Design review: an antibody Fv against the Streptococcus pyogenes UPF0213 protein

A tyrosine on a target loop was the landmark of this site, with both antibody chains gathered around its ring. The target was UPF0213 protein MGAS10750_Spy1258 from Streptococcus pyogenes serotype M4, possibly a single domain of it. Nothing was tested at the bench: all structures and effects on binding are model predictions.

Target sequence: MTTKKAYMYVLECVDKTLYTGYTTDLKKRLATHNAGKGAKYTRYRLPVSLLYYEVFDSKEAAMSAEALFKKRKTRSQKLAYIATHQKEKKNH

Starting Fv: VH: QVQLQQSGAELVRPGTSVKVSCKASGYTFTKYIMQWIKQRPGQGLEWIGVINLYAGFTDYNANFKGKATLTADKSSSIVYMQLSSLTSDDSAVYFCARGERPPQILGGYWGQGTTLTVSS VL: DVVMTQTPLSLPVSLGDQASISCSSSQSVVDENGNNFLHWYLQKPGQSPKLLIYKASNRYSGVPDRFSGSGSGTYFTLKISRVEAEDLGVYFCSQFLDPQATFGGGTKLEIK

Structure prediction before any mutation:
């Protein structure tokens, strides 16, 4: 039985605003957003690009991370968090 | 200069359909969205829906699904709104408005309005 | 749907007066980036609406500095420091954070 990965992800919209979501398939979800079939927030701010993501062992964990990231951080805090954690990913 | 020129006033019978046009000029037509707004006499504004000429989709206020259909002719830079199964409640002034590219908001450029009167 | 409530419905003034119009929303109109997706329009008699203020406090191009917007979240105010004859008409607030844009009922600014 294979464990299905889940992701908390952050998009950068055309107007430089951030959108936080979760998914089990990053590539499919990004394509869905850029086809105008994703969230209503993003469909008016296309194109979007994947700025950041984190991997989780469960959908529940990814949803929790998405909620905390979205609600507990200002834009400035989100960008600072991403900058720090992208460096750690690239350095491994 | 950005201009939105709407078709003229319409007097129609209940139960028929009408097609209102909005011709855009002075900008790159396919880089923006076009929205439609209803204003009944002496009343406020009601958003009908949007056609996204960049991404190629439409979206509607739930109250106008099945009532309004938005289409476009990109070669002539015209957006159309068709209203079906007309009743007296559809009598209003209808505006097209170009949304600002980012962020998407109700635009700074509006057509002059098209008055629709549905009369038996 | 996000319900937008404007007060007052009618605002009689003398030219040169300060005017203040309020708009409240049934839900927050702030996105996760801190932007207030609340906008103000003026519709003069016989004309289409014109954008005055976007994202709560930003004046649109060509709008005089006697117009100012403020507020955040669910409560917003439009102020006119010295009313001129060209400012008369109906003012609308709107939100466009929810994909279905909604409008306040309007405030008629008119001479006493």
């Amino acid at each position: 039985m294979t464990t299905k990965k889940a992701y908390m992800y952050v998009l950068e919209c055309v107007d430089k605003t951030l959108y936080t979501g979760y998914t089990t398939d990053l590539k499919k979800r990004l394509a869905t957003h850029n086809a105008g079939k994703g969230a209503k927030y993003t469909r008016y701010r296309l194109p979007v690009s994947l700025l950041y993501y984190e991997v989780f062992d469960s959908k529940e964990a990814a949803m929790s991370a998405e909620a905390l990231f979205k609600k507990r951080k200002t834009r400035s805090q989100k960008l600072a968090y991403i900058a720090t954690h992208q460096k750690e990913k690239k350095n491994h | 200069q950005v201009q939105l020129q709407q078709s003229g006033a319409e007097l129609v019978r209940p139960g028929t359909s009408v097609k209102v046009s909005c011709k855009a000029s002075g900008y790159t037509f396919t880089k923006y969205i076009m929205q439609w707004i209803k204003q009944r006499p002496g009343q406020g504004l009601e958003w009908i829906g949007v056609i996204n000429l960049y991404a190629g989709f439409t979206d509607y206020n739930a109250n106008f699904k099945g009532k309004a259909t938005l289409t476009a002719d990109k070669s002539s830079s015209i957006v159309y709104m068709q209203l079906s199964s007309l009743t007296s409640d559809d009598s209003a002034v209808y505006f097209c408005a170009r949304g600002e590219r980012p962020p998407q908001i109700l635009g700074g450029y509006w057509g002059q309005g098209t008055t629709l009167t549905v009369s038996s | 749907d996000v319900v937008m409530t404007q007060t007052p419905l009618s605002l009689p003034v003398s030219l040169g007066d300060q005017a203040s119009i309020s708009c409240s929303s049934s839900q927050s109109v702030v996105d996760e980036n801190g932007n207030n997706f609340l906008h103000w329009y003026l519709q003069k008699p016989g004309q289409s609406p014109k954008l005055l203020i976007y994202k709560a406090s930003n004046r649109y191009s060509g709008v005089p500095d006697r117009f100012s917007g403020s507020g955040s979240g669910t409560y917003f105010t439009l102020k006119i420091s010295r009313v001129e004859a060209e400012d008369l008409g109906v003012y609308f607030c709107s939100q466009f954070l929810d994909p279905q844009a909604t409008f306040g009922g309007g405030t008629k600014l008119e001479i006493k």

HC and LC denote the binder's heavy (VH) and light (VL) chains, each numbered sequentially; residues without either label belong to the target. In the starting model, the landmark, Tyr44, met HC Val50, HC Asp59, HC Gln104 and LC Pro99, while HC Asp59 also formed a salt bridge with Arg43. CDR-L1 reached the strand from Thr17 to Thr20, along with Tyr41, Lys70 and Lys78. Each mutant carried one substitution and was compared with the incumbent, the best design up to that point.

Mutant 1. LC p.Asn33Lys replaced a CDR-L1 asparagine that lay against Thr17 and Leu18 and hydrogen-bonded to Tyr41 and the Leu18 backbone. Grafting it onto the incumbent loosened the predicted grip on the target. The mutant could not be placed with confidence, so its contacts were unknown. A short amide can both donate and accept hydrogen bonds, and the long, positive lysine probably could not reproduce that fit.

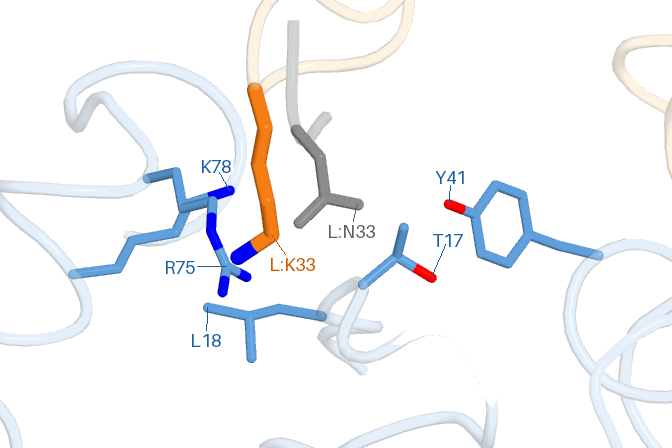
LC p.Asn33Lys laid onto the earlier design's pose near Thr17, Leu18, Tyr41, Arg75 and Lys78, with the old side chain gray, the new one orange and target residues blue. Only one of the repeated predictions is pictured each time, with dashes for its possible hydrogen bonds; the text goes by what most predictions agree on, which may be fewer bonds.

Mutant 2. LC p.Asp98Glu lengthened a CDR-L3 side chain that had no consistent contact with the target. The takeaway was that predicted binding improved, and this mutant became the incumbent. The glutamate rested against Lys40, on a helix. Elsewhere, LC Leu97 gained a backbone hydrogen bond with Arg45, and HC Pro102 reached Val14. The extra methylene presumably brought the negative charge nearer the lysine, although no salt bridge appeared.

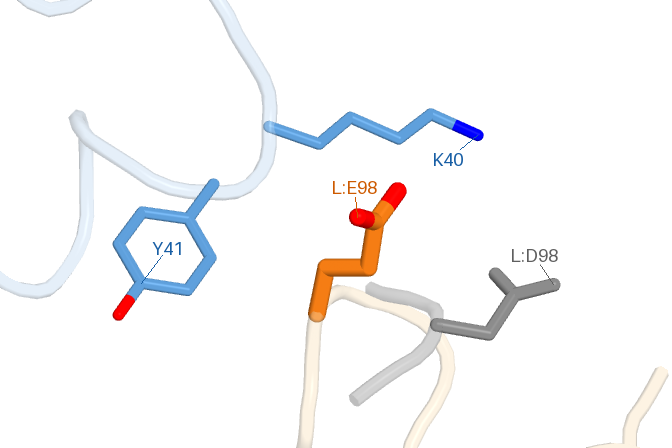
LC p.Asp98Glu shown with target Lys40 and Tyr41.

Mutant 3. LC p.Glu32Asn altered a deeply engaged CDR-L1 residue. The glutamate nestled among Leu18, Tyr19, Thr20 and Lys70, hydrogen-bonded to the side chain and backbone of Thr20, and held Lys78 through a salt bridge and a backbone hydrogen bond. Placed in the incumbent, the substitution shifted predicted binding very unfavorably. No reliable pose emerged. Asparagine is both neutral and shorter, so it likely gave up the salt bridge and the reach to Thr20 together.

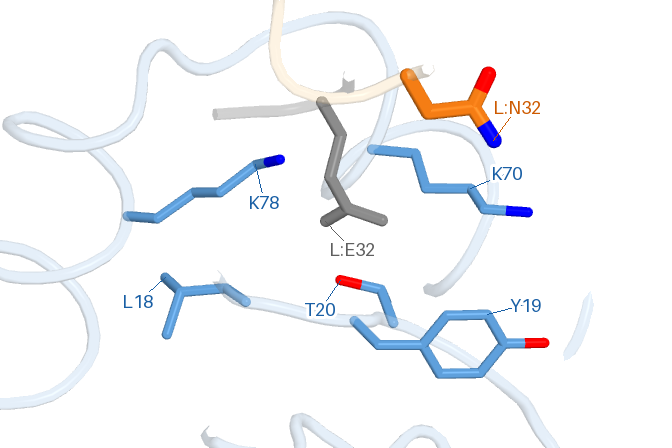
LC p.Glu32Asn shown with target Leu18, Tyr19, Thr20, Lys70 and Lys78.

Mutant 4. LC p.Asn33Met returned to the neighboring asparagine, which in the current incumbent also touched and hydrogen-bonded to Arg75, besides Thr17, Leu18 and Tyr41. In this mutant, the modelled bond with the target was much weaker. Its position on the target was again uncertain. Methionine and lysine differ in charge, but both are longer than asparagine and lack its amide, suggesting that the site needed compact hydrogen-bonding geometry.

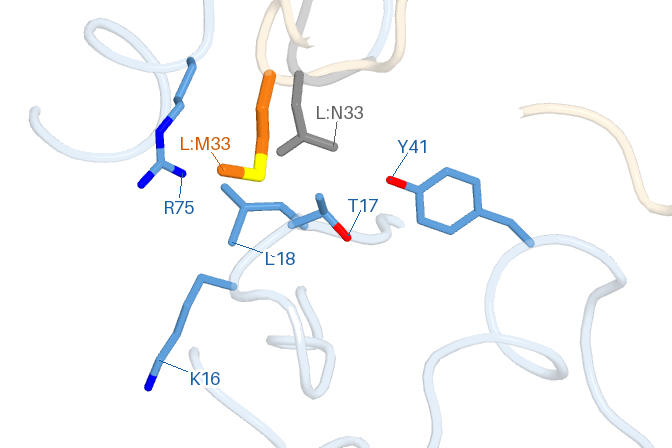
LC p.Asn33Met shown with target Lys16, Thr17, Leu18, Tyr41 and Arg75.

Mutant 5. LC p.Phe96Val removed a CDR-L3 aromatic ring that leaned on Tyr44. Grafting it onto the incumbent greatly loosened the computed grip. There was no trustworthy complex to inspect. A small, branched valine cannot fill the space of a ring, which may have supported the antibody's own loops as well as the target tyrosine.

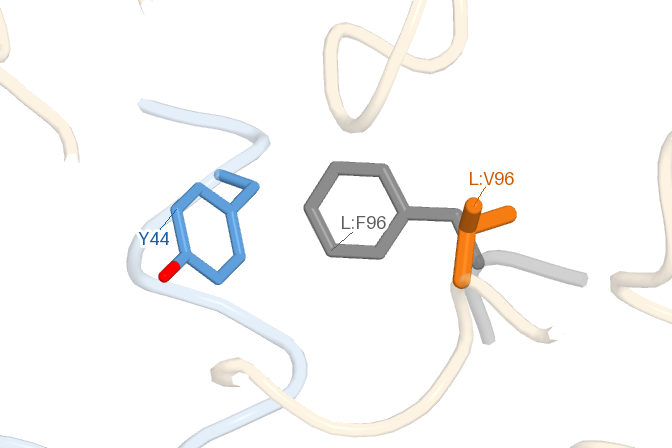
LC p.Phe96Val shown with target Tyr44.

Mutant 6. HC p.Phe57Glu put an acid in place of a CDR-H2 ring that contacted Gly36, Arg43 and Tyr44. Here the takeaway was better predicted binding, and the substitution joined LC Glu98 in the incumbent. The glutamate lay against Gly36 and Lys37. HC Asn52 came to touch Tyr44, HC Asp59 added a backbone hydrogen bond with it, and HC Ile105 reached Arg45. An acid plausibly suited the surroundings of Lys37 and Arg43 better than a hydrophobic ring, and the neighbors may have settled closer as a result.

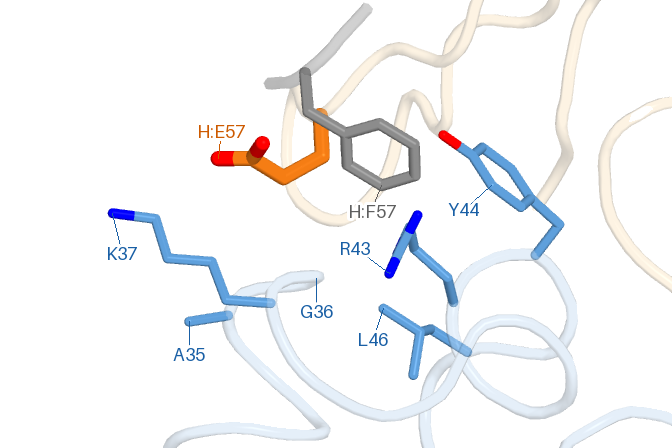
HC p.Phe57Glu shown with target Ala35, Gly36, Lys37, Arg43, Tyr44 and Leu46.

Mutant 7. HC p.Tyr54Leu changed the CDR-H2 residue covering Leu46 and Pro47, a nonpolar stretch of target loop. When placed in the incumbent, it left predicted binding about where it was, and the tyrosine was retained. Leucine kept the Leu46 contact but missed Pro47, and HC Ile105 lost Arg45. Hydrophobic contact with Leu46 seemed sufficient, without a ring or hydroxyl.

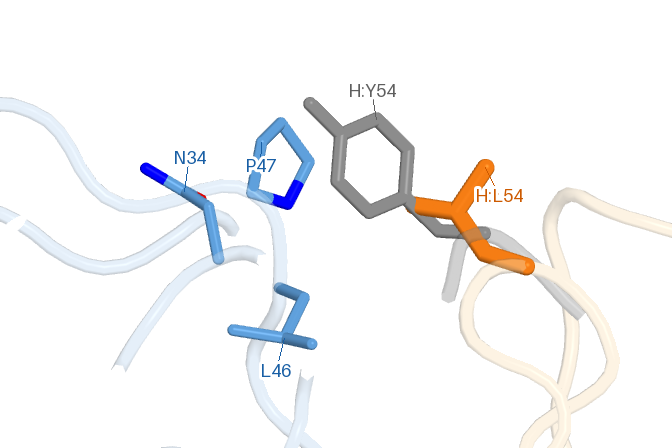
HC p.Tyr54Leu shown with target Asn34, Leu46 and Pro47.

Mutant 8. LC p.Pro99Gln replaced the CDR-L3 proline that sat against Lys40 and Tyr44. The mutant's predicted bond with the target was far weaker than the incumbent's. Glutamine touched only Lys40. Although LC Phe96 picked up contact with Tyr44, HC Asn52 lost its own, HC Asp59 lost its backbone hydrogen bond there, and HC Ile105 left Arg45. The longer polar side chain probably crowded the approach to Tyr44.

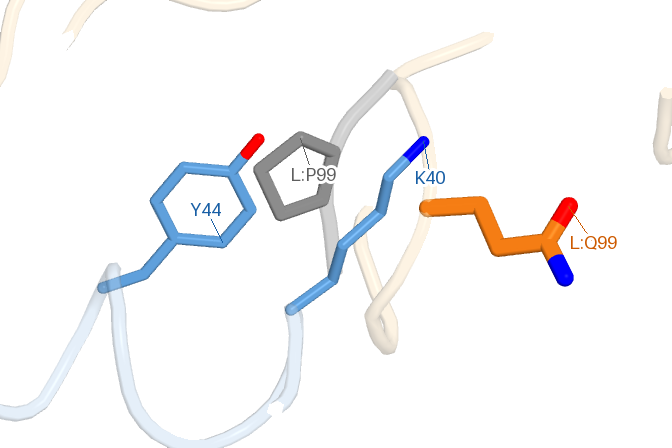
LC p.Pro99Gln shown with target Lys40 and Tyr44.

Mutant 9. LC p.Glu98Leu exchanged the acid beside Lys40 for a hydrophobic side chain. Grafted onto the incumbent, it sharply loosened the predicted grip. Leucine nevertheless touched both Lys40 and Tyr41, and HC Arg101 gained contact with Val14, so the packing did not explain the result. The likelier cause was the loss of negative charge next to the lysine.

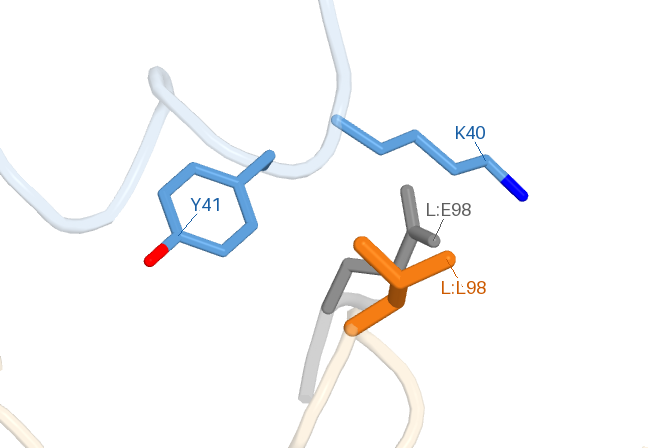
LC p.Glu98Leu shown with target Lys40 and Tyr41.

Mutant 10. HC p.Ile105Leu moved the branch point of a CDR-H3 side chain that touched Tyr44 and Arg45. The takeaway was that computed binding held roughly steady, so the incumbent stood. Leucine made no lasting contact with the target, which implied that the isoleucine's contacts had contributed little.

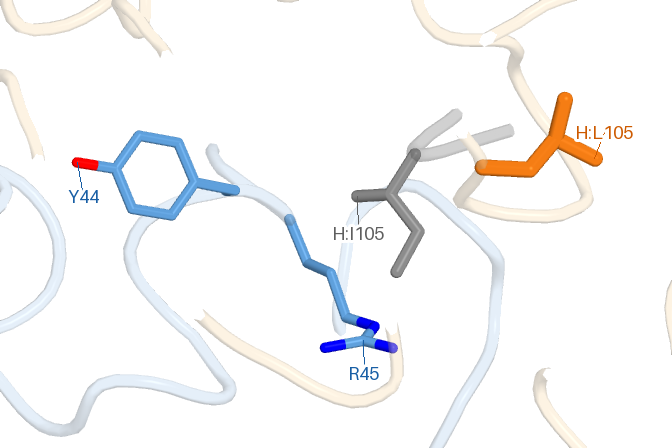
HC p.Ile105Leu shown with target Tyr44 and Arg45.

Mutant 11. HC p.Glu57Leu removed the carboxylate lying against Gly36 and Lys37. In the incumbent, this shifted predicted binding unfavorably. Leucine only grazed Ala35, Gly36 and Leu46, and HC Ile33 in CDR-H1 lost contact with Tyr44. Glutamate had now outperformed both an aromatic and an aliphatic residue, pointing to charge or polarity as its advantage.

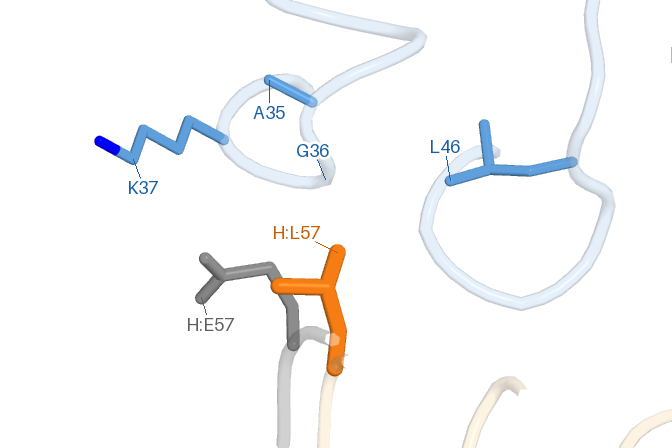
HC p.Glu57Leu shown with target Ala35, Gly36, Lys37 and Leu46.

Mutant 12. LC p.Phe96Leu revisited the CDR-L3 phenylalanine, which in this incumbent merely brushed Arg45. The modelled bond with the target was much weaker in the mutant, and no dependable pose was found. So light a contact could hardly account for that. Since neither leucine nor valine could stand in, the ring probably had a structural role, perhaps bracing the loops where HC and LC meet.

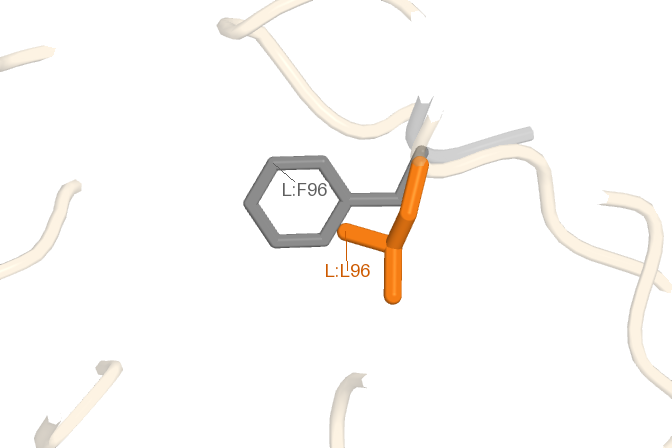
LC p.Phe96Leu, with no target residue near enough to be drawn.

Mutant 13. LC p.Glu98Asp shortened the acid that rested on Lys40, restoring the starting residue with HC Glu57 now present. Grafting it onto the incumbent loosened the predicted grip by a wide margin. Aspartate scarcely reached Lys40, and the backbone hydrogen bonds of HC Asp59 with Tyr44 and of LC Leu97 with Arg45 both disappeared. Taken with the leucine mutant, this suggested that the position needed charge and length together.

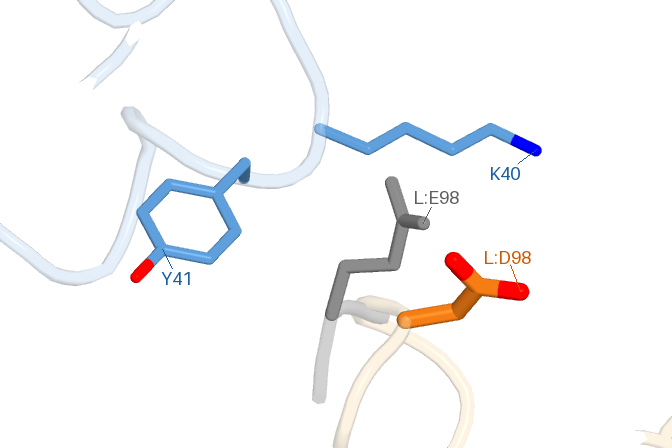
LC p.Glu98Asp shown with target Lys40 and Tyr41.

Mutant 14. LC p.Pro99Gly stripped away the ring that contacted Lys40 and Tyr44. The takeaway was an improvement in predicted binding, and the glycine was carried forward. It only skimmed those residues. HC Gln104 gained contact with Arg45, while HC Ile105 lost it and HC Asp59 lost its backbone hydrogen bond with Tyr44. These changes offered no clear explanation. With glycine ahead of proline and glutamine far behind, low bulk, perhaps helped by a freer backbone, was the best reading.

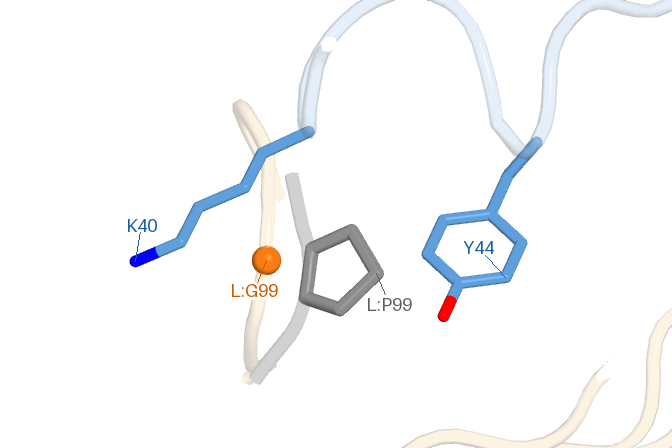
LC p.Pro99Gly shown with target Lys40 and Tyr44.

Mutant 15. HC p.Gln104Trp introduced a large ring where a CDR-H3 glutamine lay against Tyr44 and Arg45. Placed in the incumbent, it left computed binding essentially where it was, and the glutamine stayed. Tryptophan made only glancing contact with Tyr44. The position apparently had room for bulk but offered no pocket to reward it.

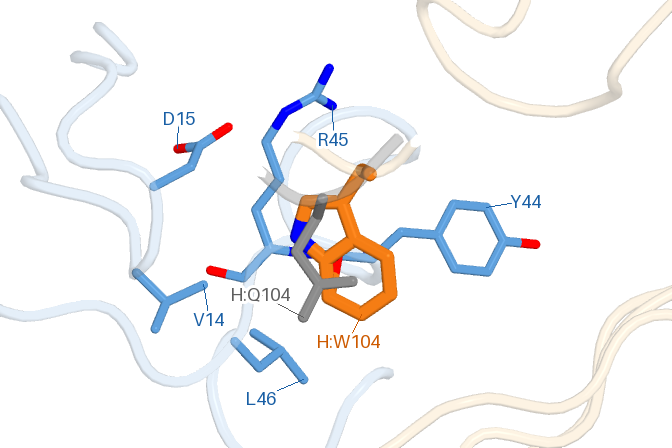
HC p.Gln104Trp shown with target Val14, Asp15, Tyr44, Arg45 and Leu46.

The best design overall was mutant 14, combining LC p.Asp98Glu, HC p.Phe57Glu and LC p.Pro99Gly. It was predicted to bind far better than the starting Fv, with a confidently modelled interface.

Final Fv: VH: QVQLQQSGAELVRPGTSVKVSCKASGYTFTKYIMQWIKQRPGQGLEWIGVINLYAGETDYNANFKGKATLTADKSSSIVYMQLSSLTSDDSAVYFCARGERPPQILGGYWGQGTTLTVSS VL: DVVMTQTPLSLPVSLGDQASISCSSSQSVVDENGNNFLHWYLQKPGQSPKLLIYKASNRYSGVPDRFSGSGSGTYFTLKISRVEAEDLGVYFCSQFLEGQATFGGGTKLEIK

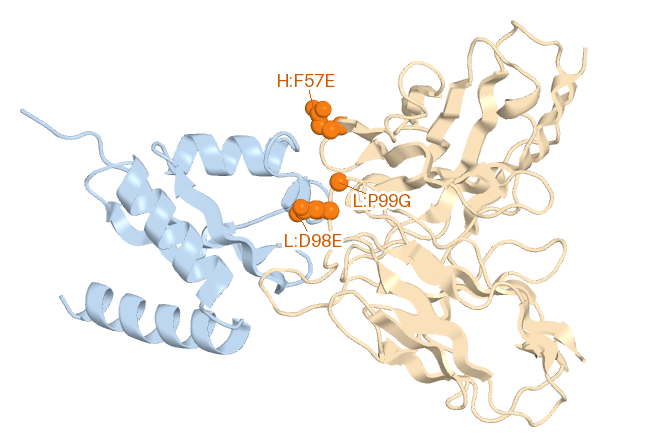
The whole final complex, with the target pale blue, the binder pale orange and side chains that differ from the start as orange spheres.

The predictions favored a binder that surrounded Tyr44 and offered acids to the basic residues nearby. In the final model, HC Ile33, HC Val50, HC Asn52, HC Asp59, HC Gln104 and LC Phe96 enclosed the tyrosine, and HC Asp59 also paired with Arg43. CDR-L1 supplied the other anchor, through the long acid of LC Glu32 at Thr20 and Lys78 and the compact amide of LC Asn33 at Leu18, Tyr41 and Arg75. Glutamate was preferred at LC 98, beside Lys40, and at HC 57, beside Lys37. LC 96 did best with its aromatic ring, and LC 99 with no side chain. HC 54, HC 104 and HC 105 each tolerated the one substitution tried, without gain. The predictions argued against hydrophobic replacements for the glutamates at HC 57 and LC 98, shorter side chains at LC 32 or LC 98, longer ones at LC 33, smaller aliphatic residues at LC 96, and added bulk at LC 99.